# Shaping a minibinder to the strand edge of HypA

The surface this binder covers is the edge of a β-strand near the target's C-terminus, together with the arginine-rich end of a neighbouring helix and the loop that follows it. The target is the hydrogenase maturation factor HypA from Alphaproteobacteria, and the binder has 78 residues. All structures and binding outcomes here are computed, with no experimental backing.

Target sequence: MHELTICANLIELLDGERRRRGFRTVKRLRLEIGRFSCLDPEALRFAFEISSRDTFLHAAALEIERPPGRATCLDCGAAVEVESRLDACPHCGGVRLDPTGGDRMRLIEMEVR

Starting binder: MIYILEIEYDGEVYRYLLTGDYDPSDEYDDELRELIRSILADYGYTEDDADIVYPFDSDVEYSYRVGDLTIRIIRVDQ

Each step makes replacements in the binder and compares the variant with the parent sequence, the best design up to that point.

## Step 1: Glu27 to Ile, Pro55 to Arg, Glu61 to Gly

Binder Glu27 rests against target Arg20 and Arg21, hydrogen-bonding to the latter's backbone. Pro55 grazes target Ile108 and Glu109, and Glu61 grazes Arg21. Should these replacements be adopted, the target is predicted to be held about equally tightly, so the parent sequence stays. Arg55 forms a salt bridge with target Glu109 but sits near the like-charged Arg30, while Ile27 loses the hydrogen bond. Gains and losses may cancel.

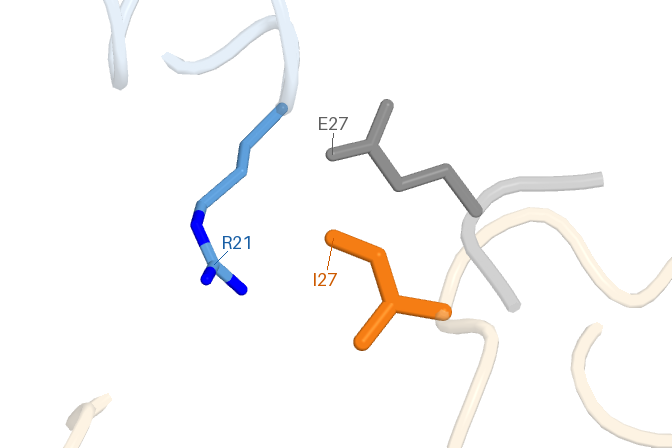
Glu27 to Ile beside target Arg21, with the old binder laid onto the new pose; old side chains are gray, new ones orange and target residues blue. These views use one predicted model apiece and draw its polar contacts as dashes; a bond that most other predictions lack is treated as absent in the text.

## Step 2: Asp26 to Asn, Tyr54 to Val

Binder Asp26 has no steady contact. Tyr54, in the third strand, lies against target Arg21, Phe23, Met110 and Val112 and pairs with the Met110 backbone. In this variant, the predicted hold on the target is stronger, and it becomes the parent sequence. Val54 keeps the backbone bond and the packing on Arg21 and Met110, while Asn26 brushes target Arg20 and Arg21. Compact, strand-favoring valine may let the chains settle together, though either replacement could be responsible.

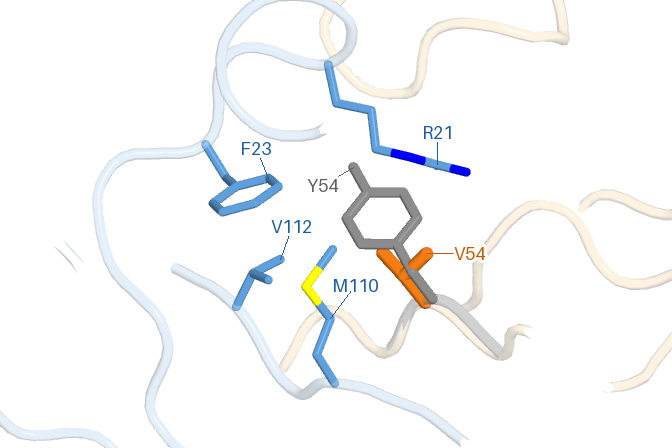
Tyr54 to Val among target Arg21, Phe23, Met110 and Val112.

## Step 3: Ser25 to Gln, Tyr28 to Thr, Tyr62 to Asp

Binder Tyr28 covers target Arg21, Gly22 and Phe23, while Ser25 and Tyr62 lightly touch Arg20 and Arg21, respectively. With these changes, the binder is expected to bind far less readily, and they are dropped. No reliable complex emerges. Removing both aromatic rings may cost packing at the interface or within the binder.

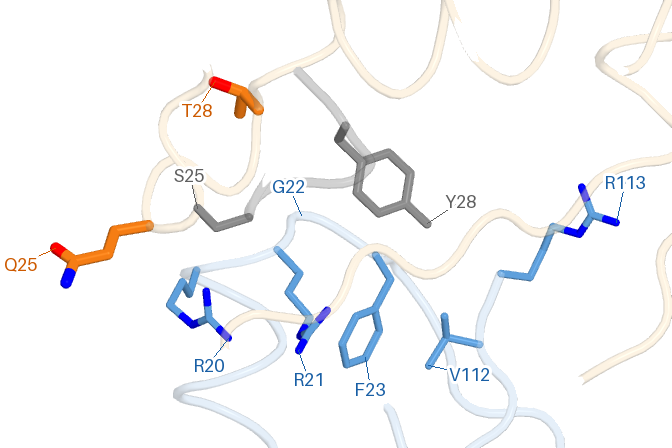
Tyr28 to Thr and Ser25 to Gln, laid onto the parent's pose near target Arg20, Arg21, Gly22 and Phe23.

## Step 4: Val54 to Tyr, Phe56 to Ile

Binder Val54 sits on target Arg21 and Met110. Phe56 contacts target Leu14 and the stretch from Leu107 to Met110, bonding to the Ile108 backbone. The calculations indicate that this pair strongly disfavors complex formation, so the parent sequence stands. The variant cannot be placed confidently. Since the starting design accommodates Tyr54, suspicion falls more on Ile56, which lacks the ring's reach.

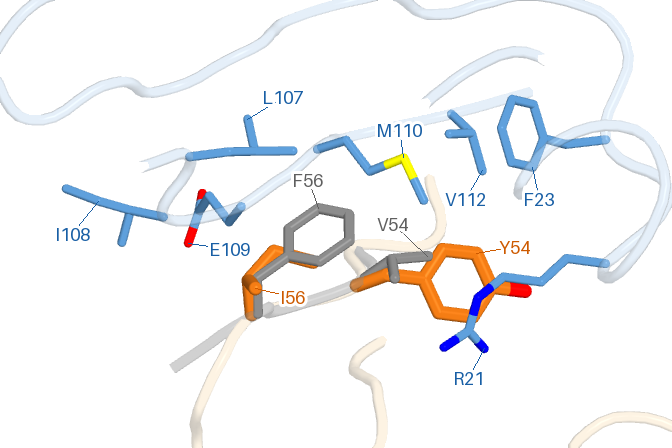
Phe56 to Ile and Val54 to Tyr near target Arg21, Phe23 and Leu107 through Met110.

## Step 5: Asn26 to Asp, Tyr28 to Leu, Val54 to Trp

Binder Asn26 skims the target's helix end, Tyr28 covers Arg21 through Phe23, and Val54 meets Arg21 and Met110. Should this set be adopted, the target is expected to be held far more weakly, and it is discarded. The binder finds no convincing position. Tryptophan may crowd the strand pairing, although losing Tyr28 could also matter.

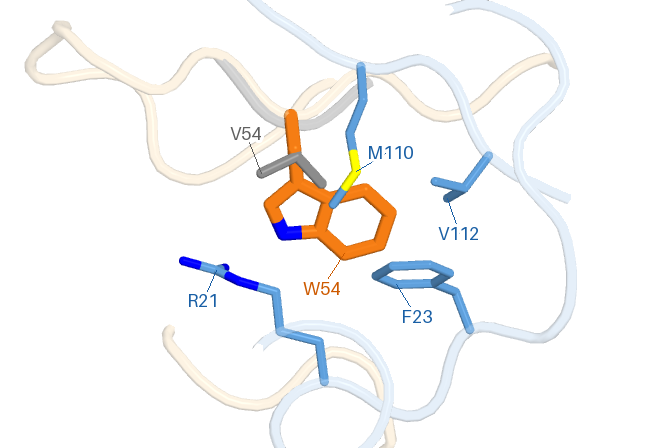
Val54 to Trp among target Arg21, Phe23, Met110 and Val112.

## Step 6: Asp51 to Glu, Ile52 to Val

Binder Asp51 lies against target Glu111 despite their shared charge, and Ile52 packs and pairs backbones with target Val112. In this variant, the modelled hold is stronger, and both replacements are carried forward. Their contacts stay the same, but binder Glu61 gains a salt bridge with target Arg20. A small shift in seating may be responsible; the local contacts do not explain the gain.

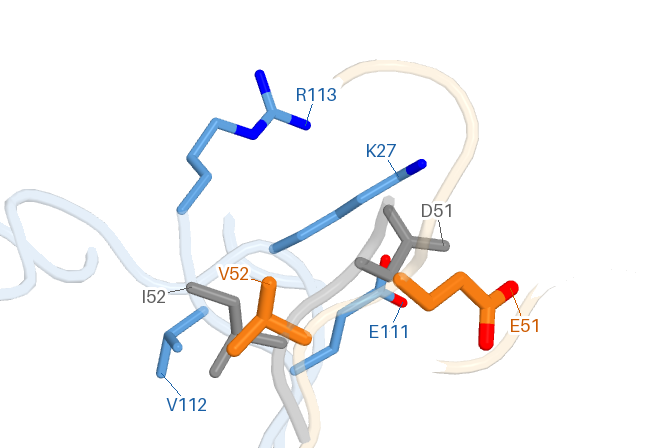
Ile52 to Val and Asp51 to Glu near target Lys27, Glu111, Val112 and Arg113.

## Step 7: Phe56 to Glu, Asp57 to Asn, Glu61 to Ser

Binder Phe56 fills the patch around target Leu14 and Leu107, Asp57 grazes Arg106 and Leu107, and Glu61 forms salt bridges with Arg20 and Arg21. So altered, the binder is predicted to bind far less readily, and the parent sequence is retained. No dependable arrangement is found. Putting a carboxylate on a greasy patch is probably costly, and serine cannot form salt bridges.

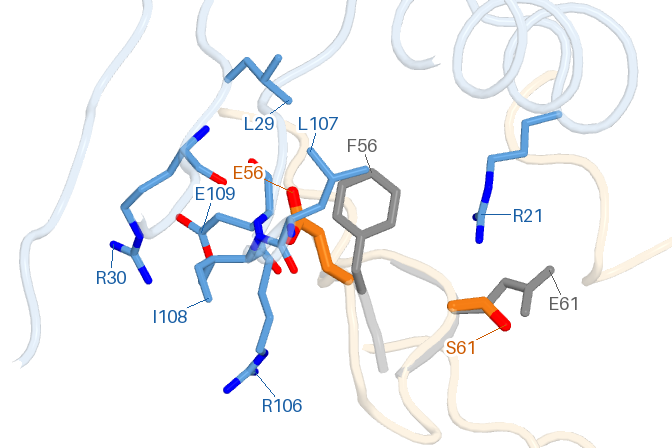
Phe56 to Glu and Glu61 to Ser, laid onto the parent's pose near target Arg21, Leu29 and Arg106 through Glu109.

## Step 8: Val53 to Asn, Phe56 to Met

Binder Val53 leans on target Glu109, and Phe56 spans Leu14 and Leu107 through Met110. The calculations indicate that these replacements disfavor complex formation, so neither is kept. Asn53 still meets Glu109. Met56 retains target Leu107 and Ile108, including the backbone bond, but loses Leu14, Glu109 and Met110. Methionine seems to fill the site incompletely, and asparagine is also a poorer strand former than valine.

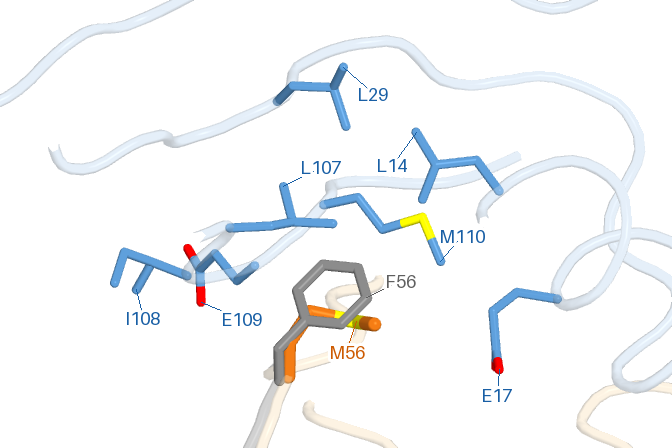
Phe56 to Met near target Leu14, Leu29 and Leu107 through Met110.

## Step 9: Glu51 to Asp, Phe56 to Leu, Glu61 to Asp

Binder Glu51 touches target Glu111, Phe56 occupies the hydrophobic patch, and Glu61 reaches Arg20 and Arg21. Should all these side chains be shortened, the target is predicted to be held far more weakly, so the parent sequence remains. The model yields no trustworthy complex. Hydrophobicity alone may be insufficient at position 56, though the shorter acids confound that reading.

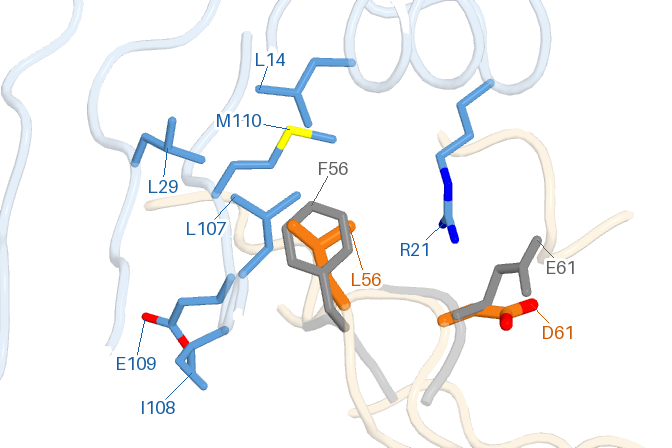
Phe56 to Leu and Glu61 to Asp near target Leu14, Arg21 and Leu107 through Met110.

## Step 10: Glu27 to Gln, Val53 to Ile

Binder Glu27 now only brushes target Arg21 and Val112, while Val53 rests on Glu109. In this variant, the computed hold is stronger, giving a new parent sequence. Ile53 reaches target Glu111 as well as Glu109, and Gln27 adds a light touch on Phe23. Isoleucine plausibly covers more of the glutamates' carbon stems while preserving the strand, but its share of the gain is unknown.

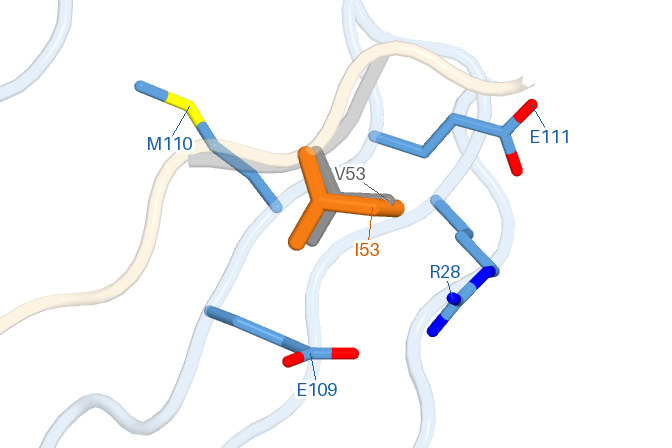
Val53 to Ile near target Arg28, Glu109, Met110 and Glu111.

## Step 11: Ser25 to Glu, Tyr28 to Arg, Glu61 to Val

Binder Ser25 grazes target Arg20 and Arg21, Tyr28 lies on Gly22 and Phe23, and Glu61 forms salt bridges with both arginines. With these replacements, the binder is predicted to bind more readily, and all are kept. Binder Arg28 packs on Gly22 despite nearby target Arg24, and Glu25 grazes Arg21. Val61 gives up the salt bridges but keeps a backbone hydrogen bond to Arg21. Binder Phe56 gains target Leu29 and Tyr62 settles on Arg21, suggesting that closer packing outweighs the lost charge pairing.

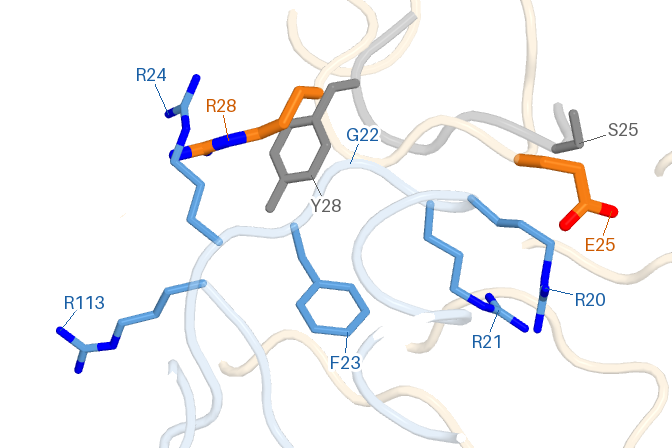
Tyr28 to Arg and Ser25 to Glu beside target Arg20 through Arg24.

## Step 12: Gln27 to Pro, Glu34 to Ala, Ile73 to Val

Binder Gln27 shares a backbone hydrogen bond with target Arg21; Glu34 and Ile73 make no lasting contact. The calculations indicate that this set disfavors complex formation, and it is set aside. Pro27 packs on Arg21 without the bond, and binder Tyr62 loses its contact there. Proline's rigid ring and missing amide hydrogen are a likely cause.

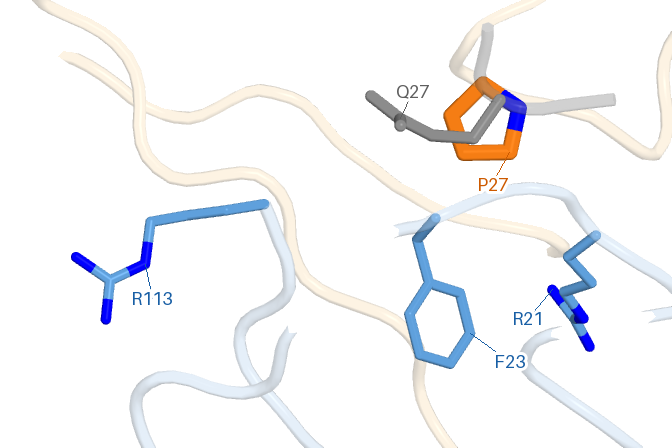
Gln27 to Pro near target Arg21, Phe23 and Arg113.

## Step 13: Asn26 to Phe, Val54 to Tyr

Binder Asn26 skims target Arg21 and Gly22, and Val54 contacts Arg21, Met110 and Val112. Should the two rings be adopted, the target is expected to be held more weakly, so the parent sequence stays. Phe26 makes only glancing contact. Tyr54 adds target Phe23, but binder Phe56 loses Leu29 and Tyr62 loses Arg21. Extra bulk may improve one spot while unseating others.

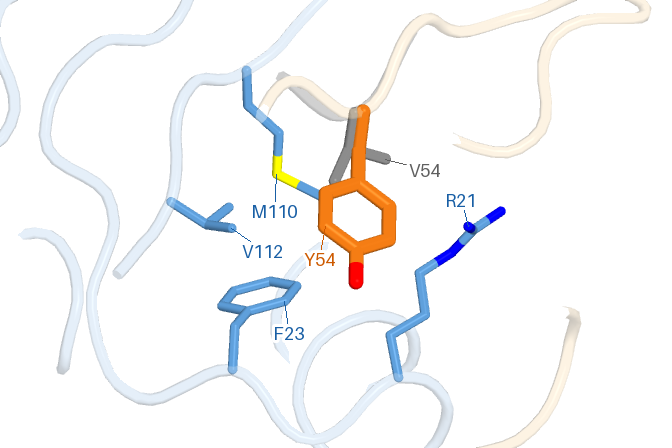
Val54 to Tyr among target Arg21, Phe23, Met110 and Val112.

## Step 14: Asp42 to Arg, Tyr45 to Phe

Neither binder Asp42, in the helix, nor Tyr45, in a loop, touches the target steadily. In this variant, the predicted hold is essentially unchanged, and the parent sequence is kept. The new residues also stay clear of the target, which probably explains why even a charge reversal matters little.

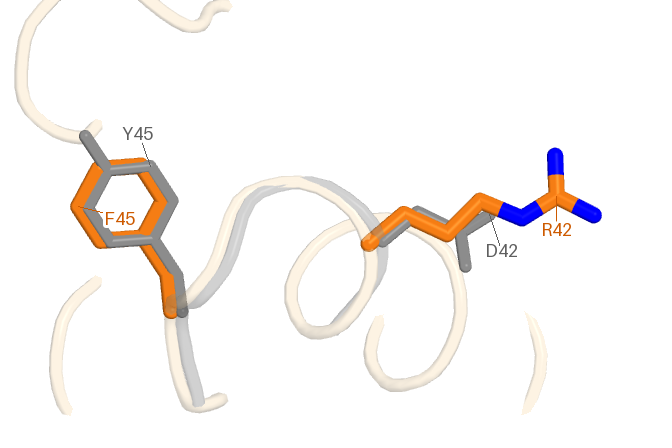
Asp42 to Arg and Tyr45 to Phe, with no target residue close enough to draw.

## Step 15: Arg28 to Trp, Val52 to Lys

Binder Arg28 sits on target Gly22 near Arg24, and Val52 pairs with target Val112. Thus changed, the binder is expected to bind less readily, and neither replacement is kept. Trp28 hydrogen-bonds to the Gly22 backbone and Lys52 preserves the pairing, yet binder Phe56 loses Leu29 and Tyr62 loses Arg21. The larger side chains may shift the binder, and lysine is a less natural neighbour for hydrophobic Val112.

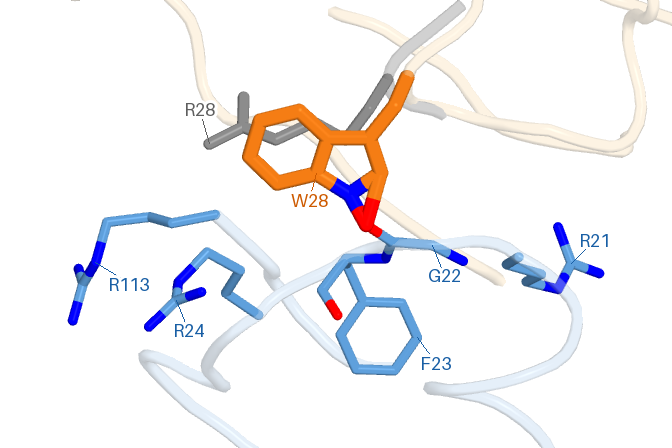
Binder Arg28 to Trp beside target Arg21 through Arg24 and Arg113.

## Step 16: Asp10 to Asn, Ile39 to Ala, Ser63 to Ala

None of these binder residues has a steady target contact. The calculations indicate that replacing them favors complex formation, and the variant becomes the parent sequence. The new residues make no steady contact either. Binder Arg28 gains a hydrogen bond to the target's Gly22 backbone, while Arg65 loses a salt bridge with target Glu109. The effect is presumably indirect, and the contacts leave its cause open.

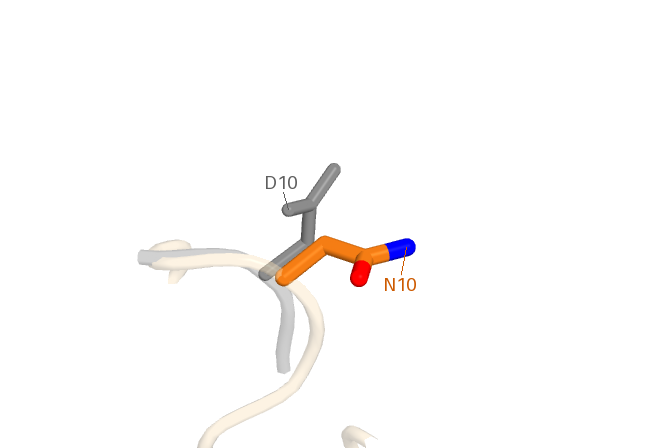
Asp10 to Asn, with no target residue close enough to draw.

## Step 17: Glu51 to His, Pro55 to Tyr

Binder Glu51 lies against target Glu111, and Pro55 grazes Ile108 and Glu109. Should this pair be adopted, the target is predicted to be held far more weakly, so it is dropped. His51 hydrogen-bonds to Glu111 and Tyr55 packs on Glu109, but binder Phe56 loses target Leu29. Proline may help position Phe56, although Arg55 is tolerated in step 1. The contacts do not account for so large a drop.

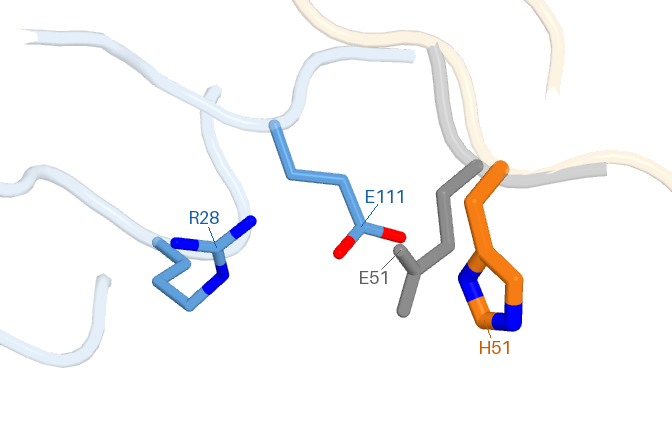
Glu51 to His near target Arg28 and Glu111.

## Step 18: Glu51 to Asp, Val61 to Ala

Binder Glu51 contacts target Glu111, and Val61 bonds to Arg21 through its backbone. In this variant, the modelled hold is about the same, and the parent sequence remains. Both interactions survive, suggesting that side-chain length matters little here. Binder Phe56 again loses target Leu29, so that loss alone need not be costly.

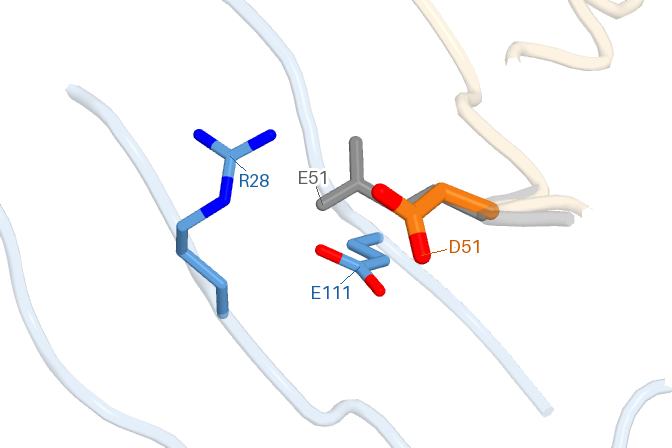
Glu51 to Asp near target Arg28 and Glu111.

## Step 19: Arg28 to Gln, Ile53 to Glu, Val54 to Tyr

Binder Arg28 bonds to target Gly22, Ile53 lies across Glu109 and Glu111, and Val54 meets Arg21, Met110 and Val112. With these changes, the binder is predicted to bind far less readily, and they are discarded. No credible placement results. Glu53 would face the target's glutamates, making repulsion a likely contributor alongside the bulk of Tyr54.

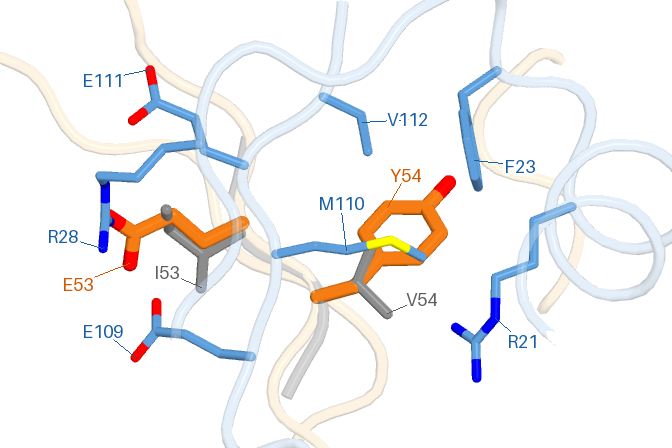
Val54 to Tyr and Ile53 to Glu near target Arg21, Phe23 and Glu109 through Val112.

## The final design

The best design is the one from step 16, which also carries the replacements of steps 2, 6, 10 and 11. Its interface is modelled with confidence, and its predicted binding is far better than the starting binder's.

Final binder: MIYILEIEYNGEVYRYLLTGDYDPENQRDDELRELIRSALADYGYTEDDAEVIVPFDSDVVYAYRVGDLTIRIIRVDQ

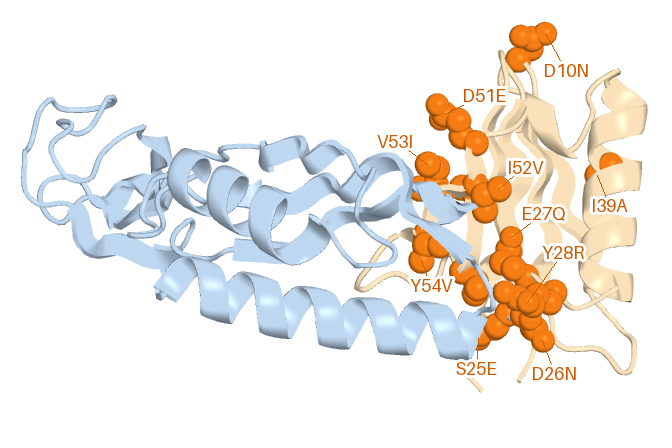
The final complex, with the target pale blue, the binder pale orange and side chains that differ from the start as orange spheres.

## What HypA wants from a binder

The predictions favor a strand-edge pairing in which binder positions 52, 54 and 56 bond to the backbones of target Val112, Met110 and Ile108. Valine suits 52 and 54, and isoleucine suits 53, across target Glu109 and Glu111. Phenylalanine at 56 covers the hydrophobic patch of target Leu14, Leu29 and Leu107; every variant that replaces it fares worse, though always alongside other changes.

At the helix end, the predictions favor backbone bonds from binder positions 27 and 61 to target Arg21, with binder Tyr62 packed there, Arg28 bonded to target Gly22 and Glu25 paired with target Arg20. Position 61 needs no charge, and either acid serves at 51.

The features to avoid, as inferred from combined replacements, are smaller or charged residues at 56, bulky rings at 54, asparagine or glutamate at 53, lysine at 52 and proline at 27. Adding a local contact or removing a like-charge pair is no guarantee of better predicted binding, so judge each replacement by how the whole interface sits.